# Antibody Fv edits against a DUF5082 family protein

The starting design is an antibody Fv that sits across helices of a DUF5082 family protein from Enterococcus faecalis, using both its heavy chain (HC) and light chain (LC). Every structure here, like every gain, loss or neutral result, is a computational estimate rather than a measurement.

Target: MDQKIRELEKAIRELSREILSIHQLKSTVSSQLKSISGSNFKGTRRNKYNEKVRKVDSDLSKYATKNQENLQTFQRKLSNLQEEAQREAMTISSLNSQISALLSIAMSLDS

Starting design: VH: QVQLQQSRAELARPGASVKMSCKASGYTFTNDSIQWVKQRPGQALEWIGYIDPKDGDTKNNQKFKDKATLTADKSSSTAYMQLSSLTSDDSAVYYCARQVLGFTYWGQGTTLTVSS VL: DIVLTQSPAILSVTPGDSVSLSCRASQSVRYFVHWYQQRSHESPRLLITYLSDRYSGIPSRFSGNGSGTDFTLNINSVETEDFGMYFCQQNRFQPSTFGGGTKLEIK

Here is the predicted structure of the unmutated complex.
């Protein structure tokens, strides 16, 4: 349980950093598109360049979406594991109370 | 661009119920949880709970378990929060937020005023 | 529930000053700490996620550091648009909780 939780926490942090890195790359690609659109670089070569840049941006968006889906899955798993751990702790506490009560009864019968 | 558009301010009587909405646009609604947060005037933020729009799964702060009911409608990309058995303590601004990393995108808030 | 204690409650500074805002957790939340800015009459805005990772578009004068239970938001050379409320949040344990906030105000 604790090892699974720590592994999920590590994966969540790594995915978060990957998502931020992708956002930075998309910002760079967007800046390149704006820079080029204001230049004398035009015509068919410009159109092919623009198409390639848009393809890279689209691929980055797909990769970001996939990582965001994975992050959501891990966050939900973590939440469910923590909820399960809390339920187990409450069950153990209840059993300990029952054991203490039974022990009290047993001790009074011996006397 | 990502937007969370919340419903209009509400005025309600004690004991009534209200249902607020949070309409998402600019991203795939089912990809991320929608978080709900309460803020009373001049006070800290309180986490109410979240809903995962993909399958309707929810987690609630135990404090709000019997107060707030979270639902989502995939077809309209809208999350809802219903507050029941209203009291003056429920008067606050309520936010929805999309969690990507932290609470990355926030709605504009819906103000609820509960008065007799 | 994890209690987040922010200090100071109010921090009065002149633009150009550098400041540090403290957030302390009642038990370890590792790196599951996030910082938000809330200007008057606005929604909160994410600044720092997962302890130290600046969110996209946030100016580099904002930084986060700390460990486990003791966290700091740094604002290097405060600008006039930086005045407002700052909240820390933990989401390692349910329920997620927020600090009481620090008001950054002009001296």
């Amino acid at each position: 349980m604790d090892q699974k939780i720590r592994e999920l926490e590590k994966a969540i942090r790594e995915l978060s950093r990957e998502i931020l890195s992708i956002h930075q790359l998309k910002s760079t690609v967007s800046s390149q598109l704006k820079s080029i659109s204001g230049s004398n670089f035009k015509g068919t070569r410009r159109n092919k360049y623009n198409e390639k840049v848009r393809k890279v941006d689209s691929d980055l968006s797909k990769y970001a979406t996939k990582n965001q889906e994975n992050l959501q899955t891990f966050q939900r798993k973590l939440s469910n594991l923590q909820e399960e751990a809390q339920r187990e702790a409450m069950t153990i506490s209840s059993l300990n109370s029952q054991i203490s009560a039974l022990l009290s009864i047993a001790m009074s019968l011996d006397s | 661009q990502v937007q969370l558009q919340q419903s209009r301010a509400e005025l309600a009587r004690p004991g009534a119920s209200v249902k607020m909405s949070c309409k998402a646009s600019g991203y795939t609604f089912t990809n991320d949880s929608i978080q709900w947060v309460k803020q009373r005037p001049g006070q800290a933020l309180e986490w109410i709970g979240y809903i995962d729009p993909k399958d309707g799964d929810t987690k609630n702060n135990q404090k709000f378990k019997d107060k707030a009911t979270l639902t989502a409608d995939k077809s309209s990309s809208t999350a809802y929060m219903q507050l029941s058995s209203l009291t003056s303590d429920d008067s606050a601004v309520y936010y929805c937020a999309r969690q990507v990393l932290g609470f990355t995108y926030w709605g504009q808030g819906t103000t609820l005023t509960v008065s007799s | 529930d994890i209690v987040l204690t922010q200090s100071p409650a109010i921090l009065s500074v002149t633009p150009g000053d550098s400041v540090s805002l403290s957030c302390r957790a009642s038990q370890s939340v590792r790196y599951f700490v996030h910082w938000y800015q809330q200007r008057s009459h606005e929604s909160p805005r994410l600044l720092i996620t997962y302890l130290s990772d600046r969110y996209s578009g946030i100016p580099s004068r904002f930084s986060g550091n700390g460990s486990g239970t003791d966290f700091t938001l740094n604002i290097n050379s405060v600008e006039t648009e930086d005045f407002g409320m700052y909240f820390c949040q933990q989401n390692r344990f349910q329920p997620s909780t927020f600090g009481g906030g620090t008001k950054l105000e002009i001296k």

Numbering is sequential along each chain. Binder residues carry HC or LC, and unprefixed residues belong to the target.

The LC loops cover Glu9 to His23, with LC Arg30 and LC Arg92 paired to Glu9. HC Leu101 lies against Ser16, Ile19 and Leu20, and HC Val100 against Gln68. HC Asp52, HC Asp55 and HC Asp57 gather around Arg76, while HC Lys59 pairs with Glu83.

Round 1. LC Arg92→Tyr, in CDR-L3, is predicted to be advantageous and is carried forward. The salt bridge to Glu9 gives way to a hydrogen bond and packing with the same residue, and the backbone bond to Gln82 stays. LC Phe32 also reaches Ile12, although HC Asp57 and HC Lys59 lose some contact. A ring that covers Glu9 while still offering it a polar partner seems to suit this spot better than a flexible positive charge.

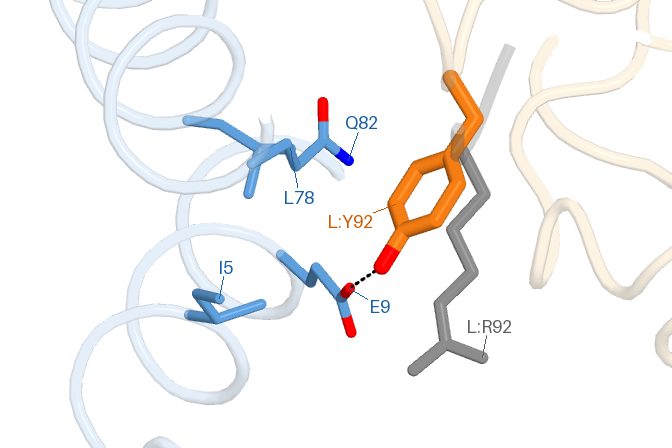
LC Arg92→Tyr, with the old side chain in gray, the new one in orange, and target Ile5, Glu9, Leu78 and Gln82 in blue. Each close-up shows one of several predicted models, with close polar atoms joined by dashes; a bond that most other predictions lack is treated as absent in the text.

Round 2. With LC Asp53→Gln/LC Tyr55→Thr, in CDR-L2, the modelled interface deteriorates relative to the best design so far. The glutamine hydrogen-bonds to Ser16 and the Arg17 backbone but gives up the salt bridge to Arg17. The threonine only grazes Leu20, where tyrosine lay against Leu20 and His23. Either the lost charge pair or the lost aromatic cover could be responsible.

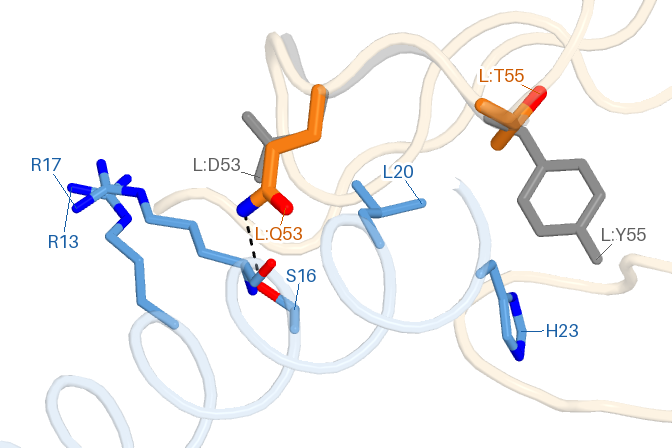
LC Asp53→Gln/LC Tyr55→Thr beside target Arg13, Ser16, Arg17, Leu20 and His23.

Round 3. LC Tyr31→Glu, in CDR-L1, is predicted to be tolerated, with no gain, and is not kept. Tyrosine rests on Glu9 and Arg13 and hydrogen-bonds to the backbone of Glu9 and Lys10. Glutamate retains only the Arg13 packing and adds a salt bridge there, which may offset what is lost.

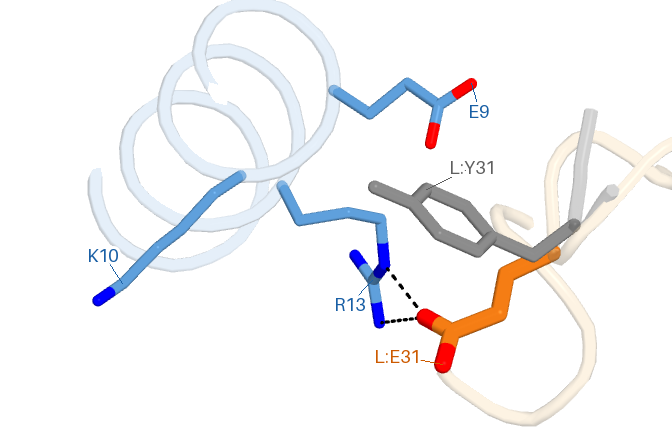
LC Tyr31→Glu with target Glu9, Lys10 and Arg13.

Round 4. HC Asp52→Ser, in CDR-H2, leaves the modelled interface about level, so aspartate stays. Its salt bridge to Arg76 becomes a hydrogen bond in the variant. A neutral polar group is probably enough because neighbouring acidic side chains still meet the arginine.

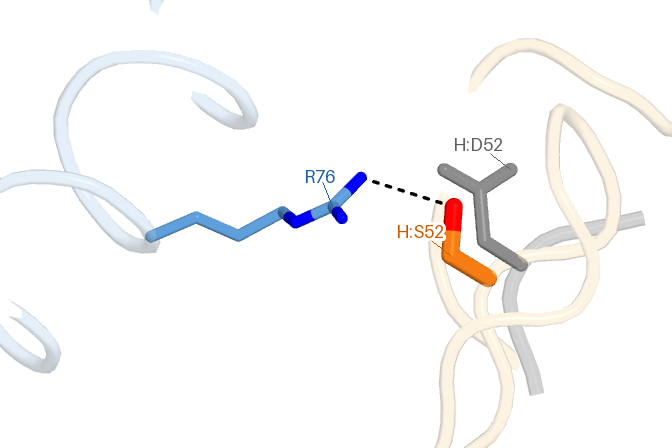
HC Asp52→Ser next to target Arg76.

Round 5. LC Tyr31→Arg/LC Arg54→Tyr is predicted to be severely damaging. The Fv cannot be placed reliably, so its new contacts are unknown. LC Arg54, in CDR-L2, only brushed Leu20, whereas LC Tyr31 lay on Glu9 and Arg13. Repulsion between the new arginine and Arg13 is plausible, but neither edit is tested alone.

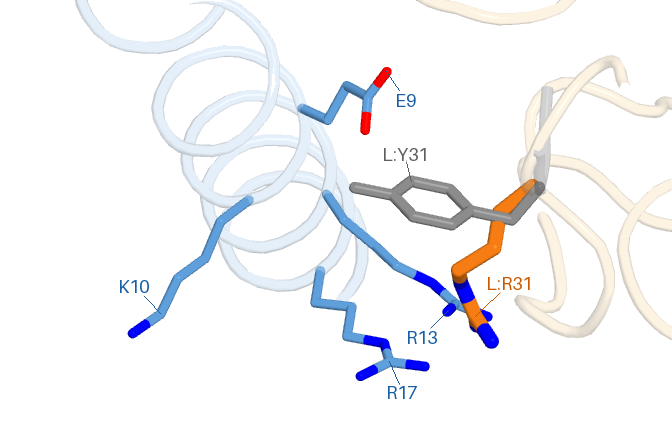
LC Tyr31→Arg laid onto the earlier design's pose, near target Glu9, Lys10, Arg13 and Arg17.

Round 6. Under LC Tyr31→Asn/LC Asp53→Tyr, the modelled interface deteriorates sharply and no dependable pose emerges. The pair removes both the ring on Glu9 and Arg13 and the salt bridge to Arg17. Since the ring is replaceable in round 3, and round 2 also loses LC Asp53, suspicion leans toward the aspartate edit, without proof.

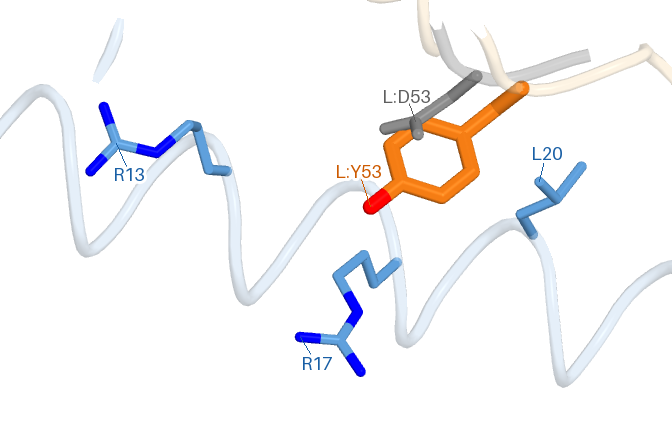
LC Asp53→Tyr with target Arg13, Arg17 and Leu20.

Round 7. HC Asn31→Thr/HC Gln99→Asp/HC Val100→Gln, spanning CDR-H1 and CDR-H3, is predicted to be highly damaging. Beforehand, HC Asn31 skims Thr65, Glu69 and Gln72, the HC Gln99 backbone bonds to Gln72, and HC Val100 leans on Gln68. The variant has no trustworthy placement, so contacts cannot explain the loss.

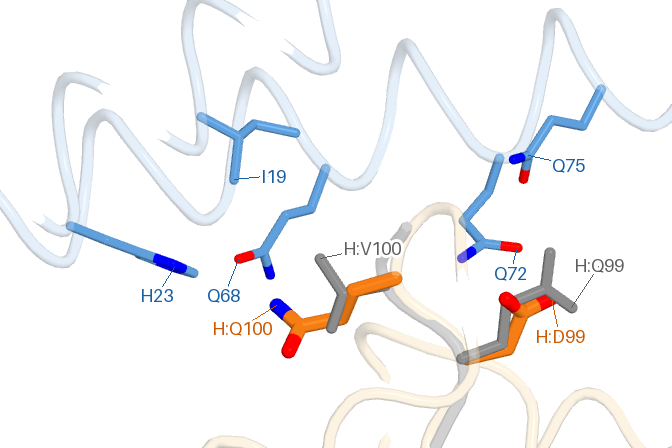
HC Gln99→Asp/HC Val100→Gln laid onto the earlier pose, among target Ile19, His23, Gln68, Gln72 and Gln75.

Round 8. With HC Asn31→Ser/HC Asp57→Phe/HC Val100→Glu, the modelled interface improves, and all three edits join the best design so far. The serine hydrogen-bonds to Gln68, where asparagine had only glancing contacts. In CDR-H2, phenylalanine packs against Arg76 in place of a salt bridge, a common way for aromatic rings to engage arginine. The glutamate reaches further than valine, lying against Ile19, His23 and Gln68 and hydrogen-bonding to the last two. That reach looks useful, but the credit belongs to the set.

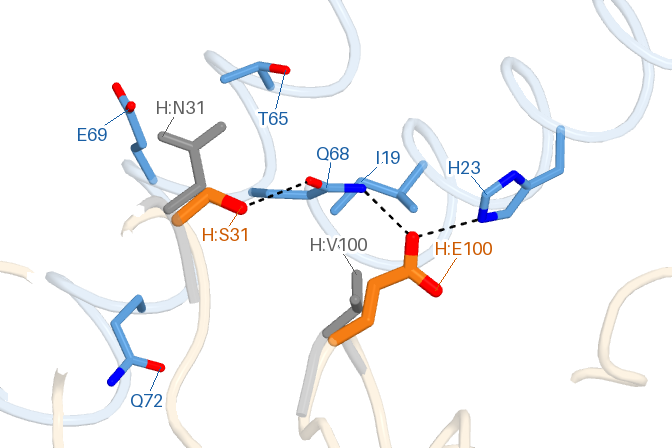
HC Asn31→Ser/HC Val100→Glu with target Ile19, His23, Thr65, Gln68, Glu69 and Gln72.

Round 9. HC Thr28→Leu/HC Ser33→Lys/LC Tyr31→Phe is predicted to be tolerated, and the best design so far is unchanged. In CDR-H1, leucine maintains the packing on Thr65, while lysine engages Gln72 more closely than serine and hydrogen-bonds to Gln75. Phenylalanine still covers Glu9 and Arg13 but, lacking a hydroxyl, drops the bonds to the target backbone. Gains and losses may cancel.

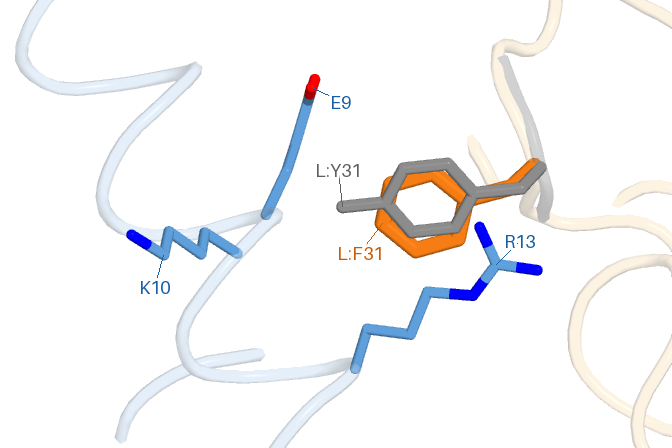
LC Tyr31→Phe beside target Glu9, Lys10 and Arg13.

Round 10. HC Ser31→Asn/HC Lys59→Leu makes the modelled interface deteriorate badly, leaving the pose uncertain. The edits remove the serine bonded to Gln68 and the CDR-H2 lysine paired with Glu83. Earlier designs sit on the target with HC Asn31, so the missing salt bridge is the likelier cause, though it is not isolated.

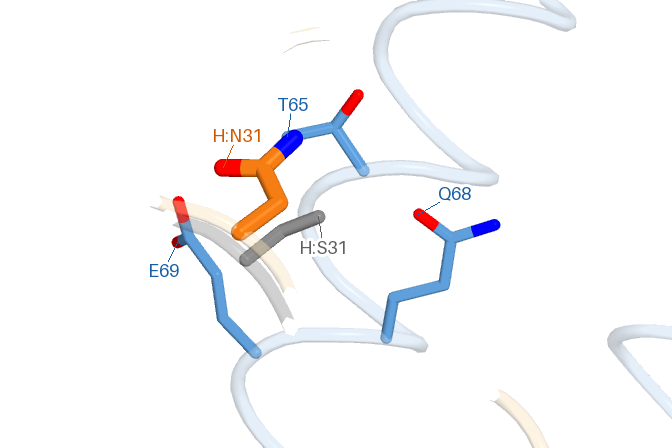
HC Ser31→Asn laid onto the earlier pose, near target Thr65, Gln68 and Glu69.

Round 11. HC Arg98→Thr/LC Tyr92→Ser is predicted to be damaging. In CDR-H3, arginine hydrogen-bonds to Gln68, whereas threonine makes no lasting contact. The serine preserves the backbone bond to Gln82, which needs no particular side chain, but loses tyrosine's hydrogen bonds to Arg6 and Glu9 and its packing on Glu9. Both replacements appear too short, and new contacts from HC Ser31 and HC Lys59 do not compensate.

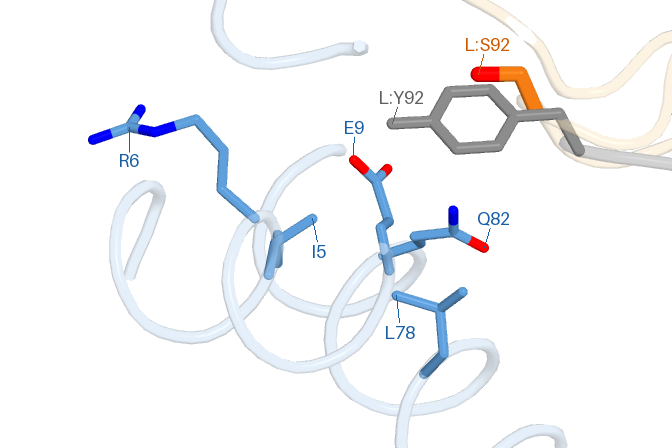
LC Tyr92→Ser with target Ile5, Arg6, Glu9, Leu78 and Gln82.

Round 12. HC Asp32→Ser/LC Ser96→Tyr is predicted to be advantageous, and both edits are kept. Their own contacts do not explain why: the CDR-H1 position only grazes the target before and after, and the CDR-L3 position has no consistent contact in either form. Elsewhere, HC Gln99 gains a hydrogen bond to Gln75, LC Tyr92 settles against Leu78 and LC Phe93 against Gln82, while LC Ser56 loses its packing on His23. The effect may be indirect, through how the loops sit.

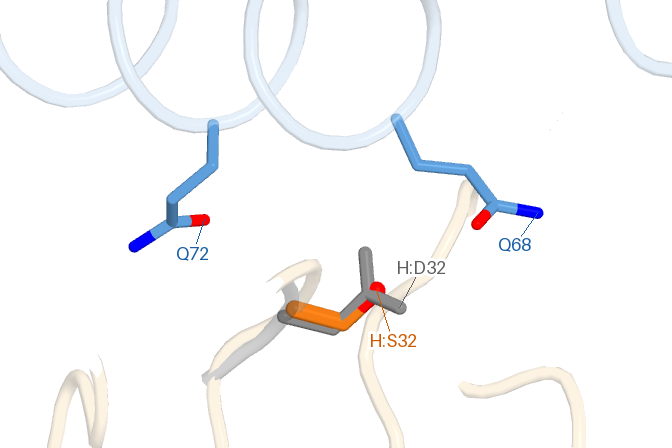
HC Asp32→Ser near target Gln68 and Gln72.

Round 13. After HC Ser33→Asp, the modelled interface deteriorates steeply, with no reliable pose. The serine makes only slight contact with Gln72, so little direct interaction is at stake. The larger lysine is accommodated here in round 9, alongside other edits, which suggests a problem of negative charge more than size.

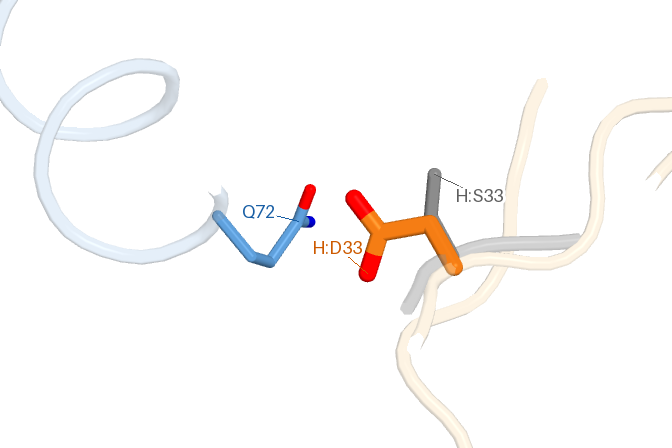
HC Ser33→Asp laid onto the earlier pose, beside target Gln72.

Round 14. HC Asp52→Ser/LC Arg30→Pro is predicted to be tolerated but brings no advantage and is not adopted. Serine hydrogen-bonds to Gln72 and Arg76, again standing in for a salt bridge. In CDR-L1, proline hardly reaches Glu9, where arginine packed and formed a charge pair. That arginine also sits close to the like-charged Arg6, so relief of repulsion may balance the loss.

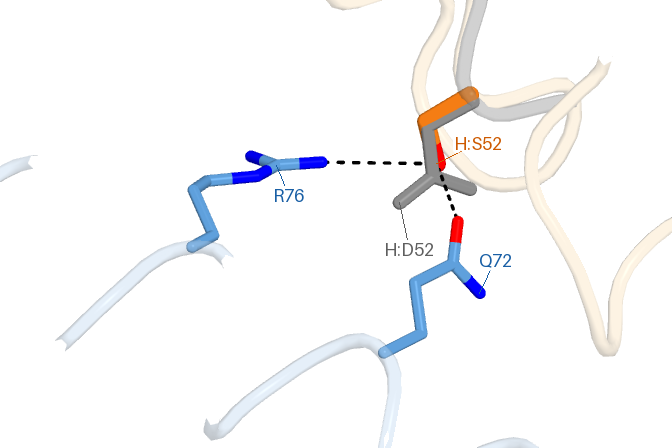
HC Asp52→Ser with target Gln72 and Arg76.

Round 15. With HC Asp55→Phe/LC Arg30→Asn/LC Asn91→His, the modelled interface deteriorates greatly and the placement becomes unreliable. The edits take away charge partners of Arg76 and Glu9 and enlarge a CDR-L3 residue that just reached Gln75. LC Arg30 is dispensable in round 14, so the lost aspartate or the bulkier histidine seems more likely to matter.

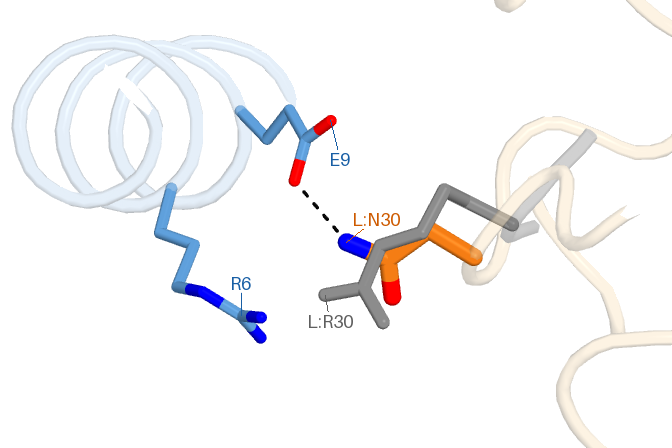
LC Arg30→Asn beside target Arg6 and Glu9.

Round 16. HC Asp55→Ile/HC Glu100→Lys is predicted to be severely damaging, and no credible pose results. Arg76 again loses an acidic partner, and the side chain bonded to His23 and Gln68 reverses its charge. Lysine cannot accept hydrogen bonds as glutamate does, so either edit could account for the result.

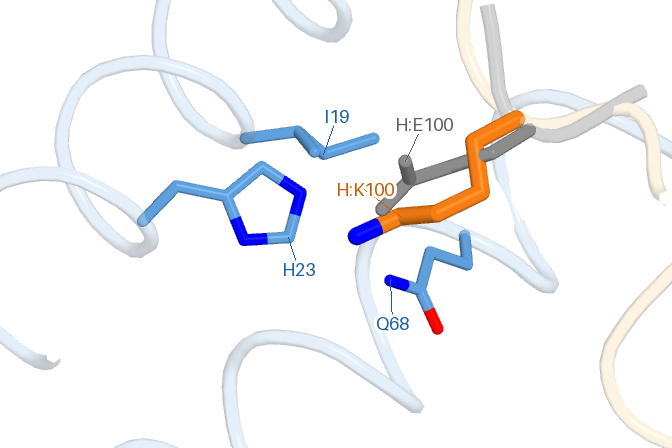
HC Glu100→Lys laid onto the earlier pose, with target Ile19, His23 and Gln68.

Round 17. HC Leu101→Gly/LC Thr49→Glu brings a large deterioration in the modelled interface, with the pose unresolved. Glycine strips CDR-H3 of the side chain covering Ser16, Ile19 and Leu20, and glutamate adds charge at a framework position bordering Leu20. Both plausibly suit this largely hydrophobic patch poorly, but their shares cannot be separated.

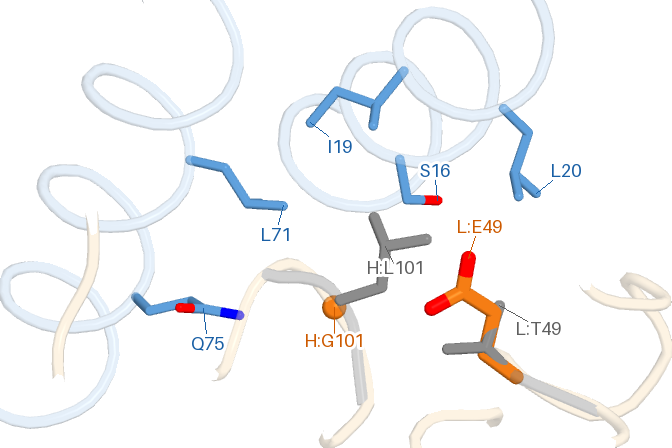
HC Leu101→Gly/LC Thr49→Glu laid onto the earlier pose, among target Ser16, Ile19, Leu20, Leu71 and Gln75.

The best design overall comes from round 12 and carries HC Asn31→Ser/HC Asp32→Ser/HC Asp57→Phe/HC Val100→Glu/LC Arg92→Tyr/LC Ser96→Tyr. It is predicted to be far better than the start, and its interface is modelled with confidence.

Final design: VH: QVQLQQSRAELARPGASVKMSCKASGYTFTSSSIQWVKQRPGQALEWIGYIDPKDGFTKNNQKFKDKATLTADKSSSTAYMQLSSLTSDDSAVYYCARQELGFTYWGQGTTLTVSS VL: DIVLTQSPAILSVTPGDSVSLSCRASQSVRYFVHWYQQRSHESPRLLITYLSDRYSGIPSRFSGNGSGTDFTLNINSVETEDFGMYFCQQNYFQPYTFGGGTKLEIK

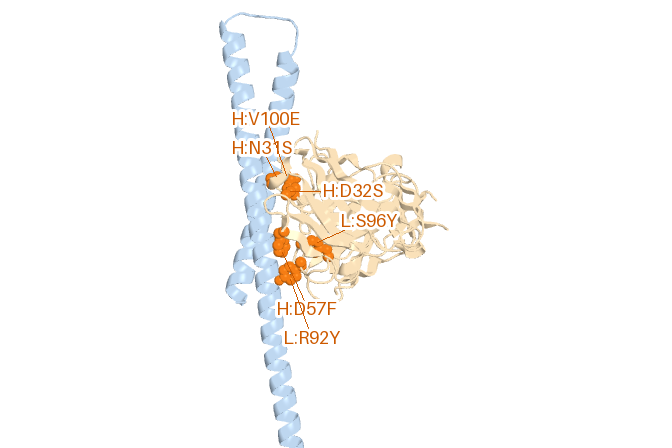
The whole final complex, with the target pale blue, the binder pale orange, and side chains that differ from the start as orange spheres.

Against this target, the predictions favor aromatic cover over charged side chains, backed by selected salt bridges. The clearest case is LC Tyr92, which both packs against and hydrogen-bonds to Glu9. At Arg76, the favored arrangement combines the ring of HC Phe57 with the acid of HC Asp55, while HC position 52 can be aspartate or serine. Around Ile19, Leu20 and His23, it uses hydrophobic HC Leu101 and aromatic LC Tyr55, with HC Glu100 linking His23 to Gln68 and HC Ser31 and HC Arg98 also bonding to Gln68. HC Ser32 and LC Tyr96 are favored as a pair despite little direct contact.

LC position 31 accepts glutamate or phenylalanine, and LC position 30 accepts proline. The predictions argue directly against aspartate at HC position 33. On the evidence of combined edits only, they also discourage removing the charges of LC Asp53, HC Asp55 or HC Lys59, placing a positive charge at LC position 31 or HC position 100, and shrinking the side chains that cover Leu20.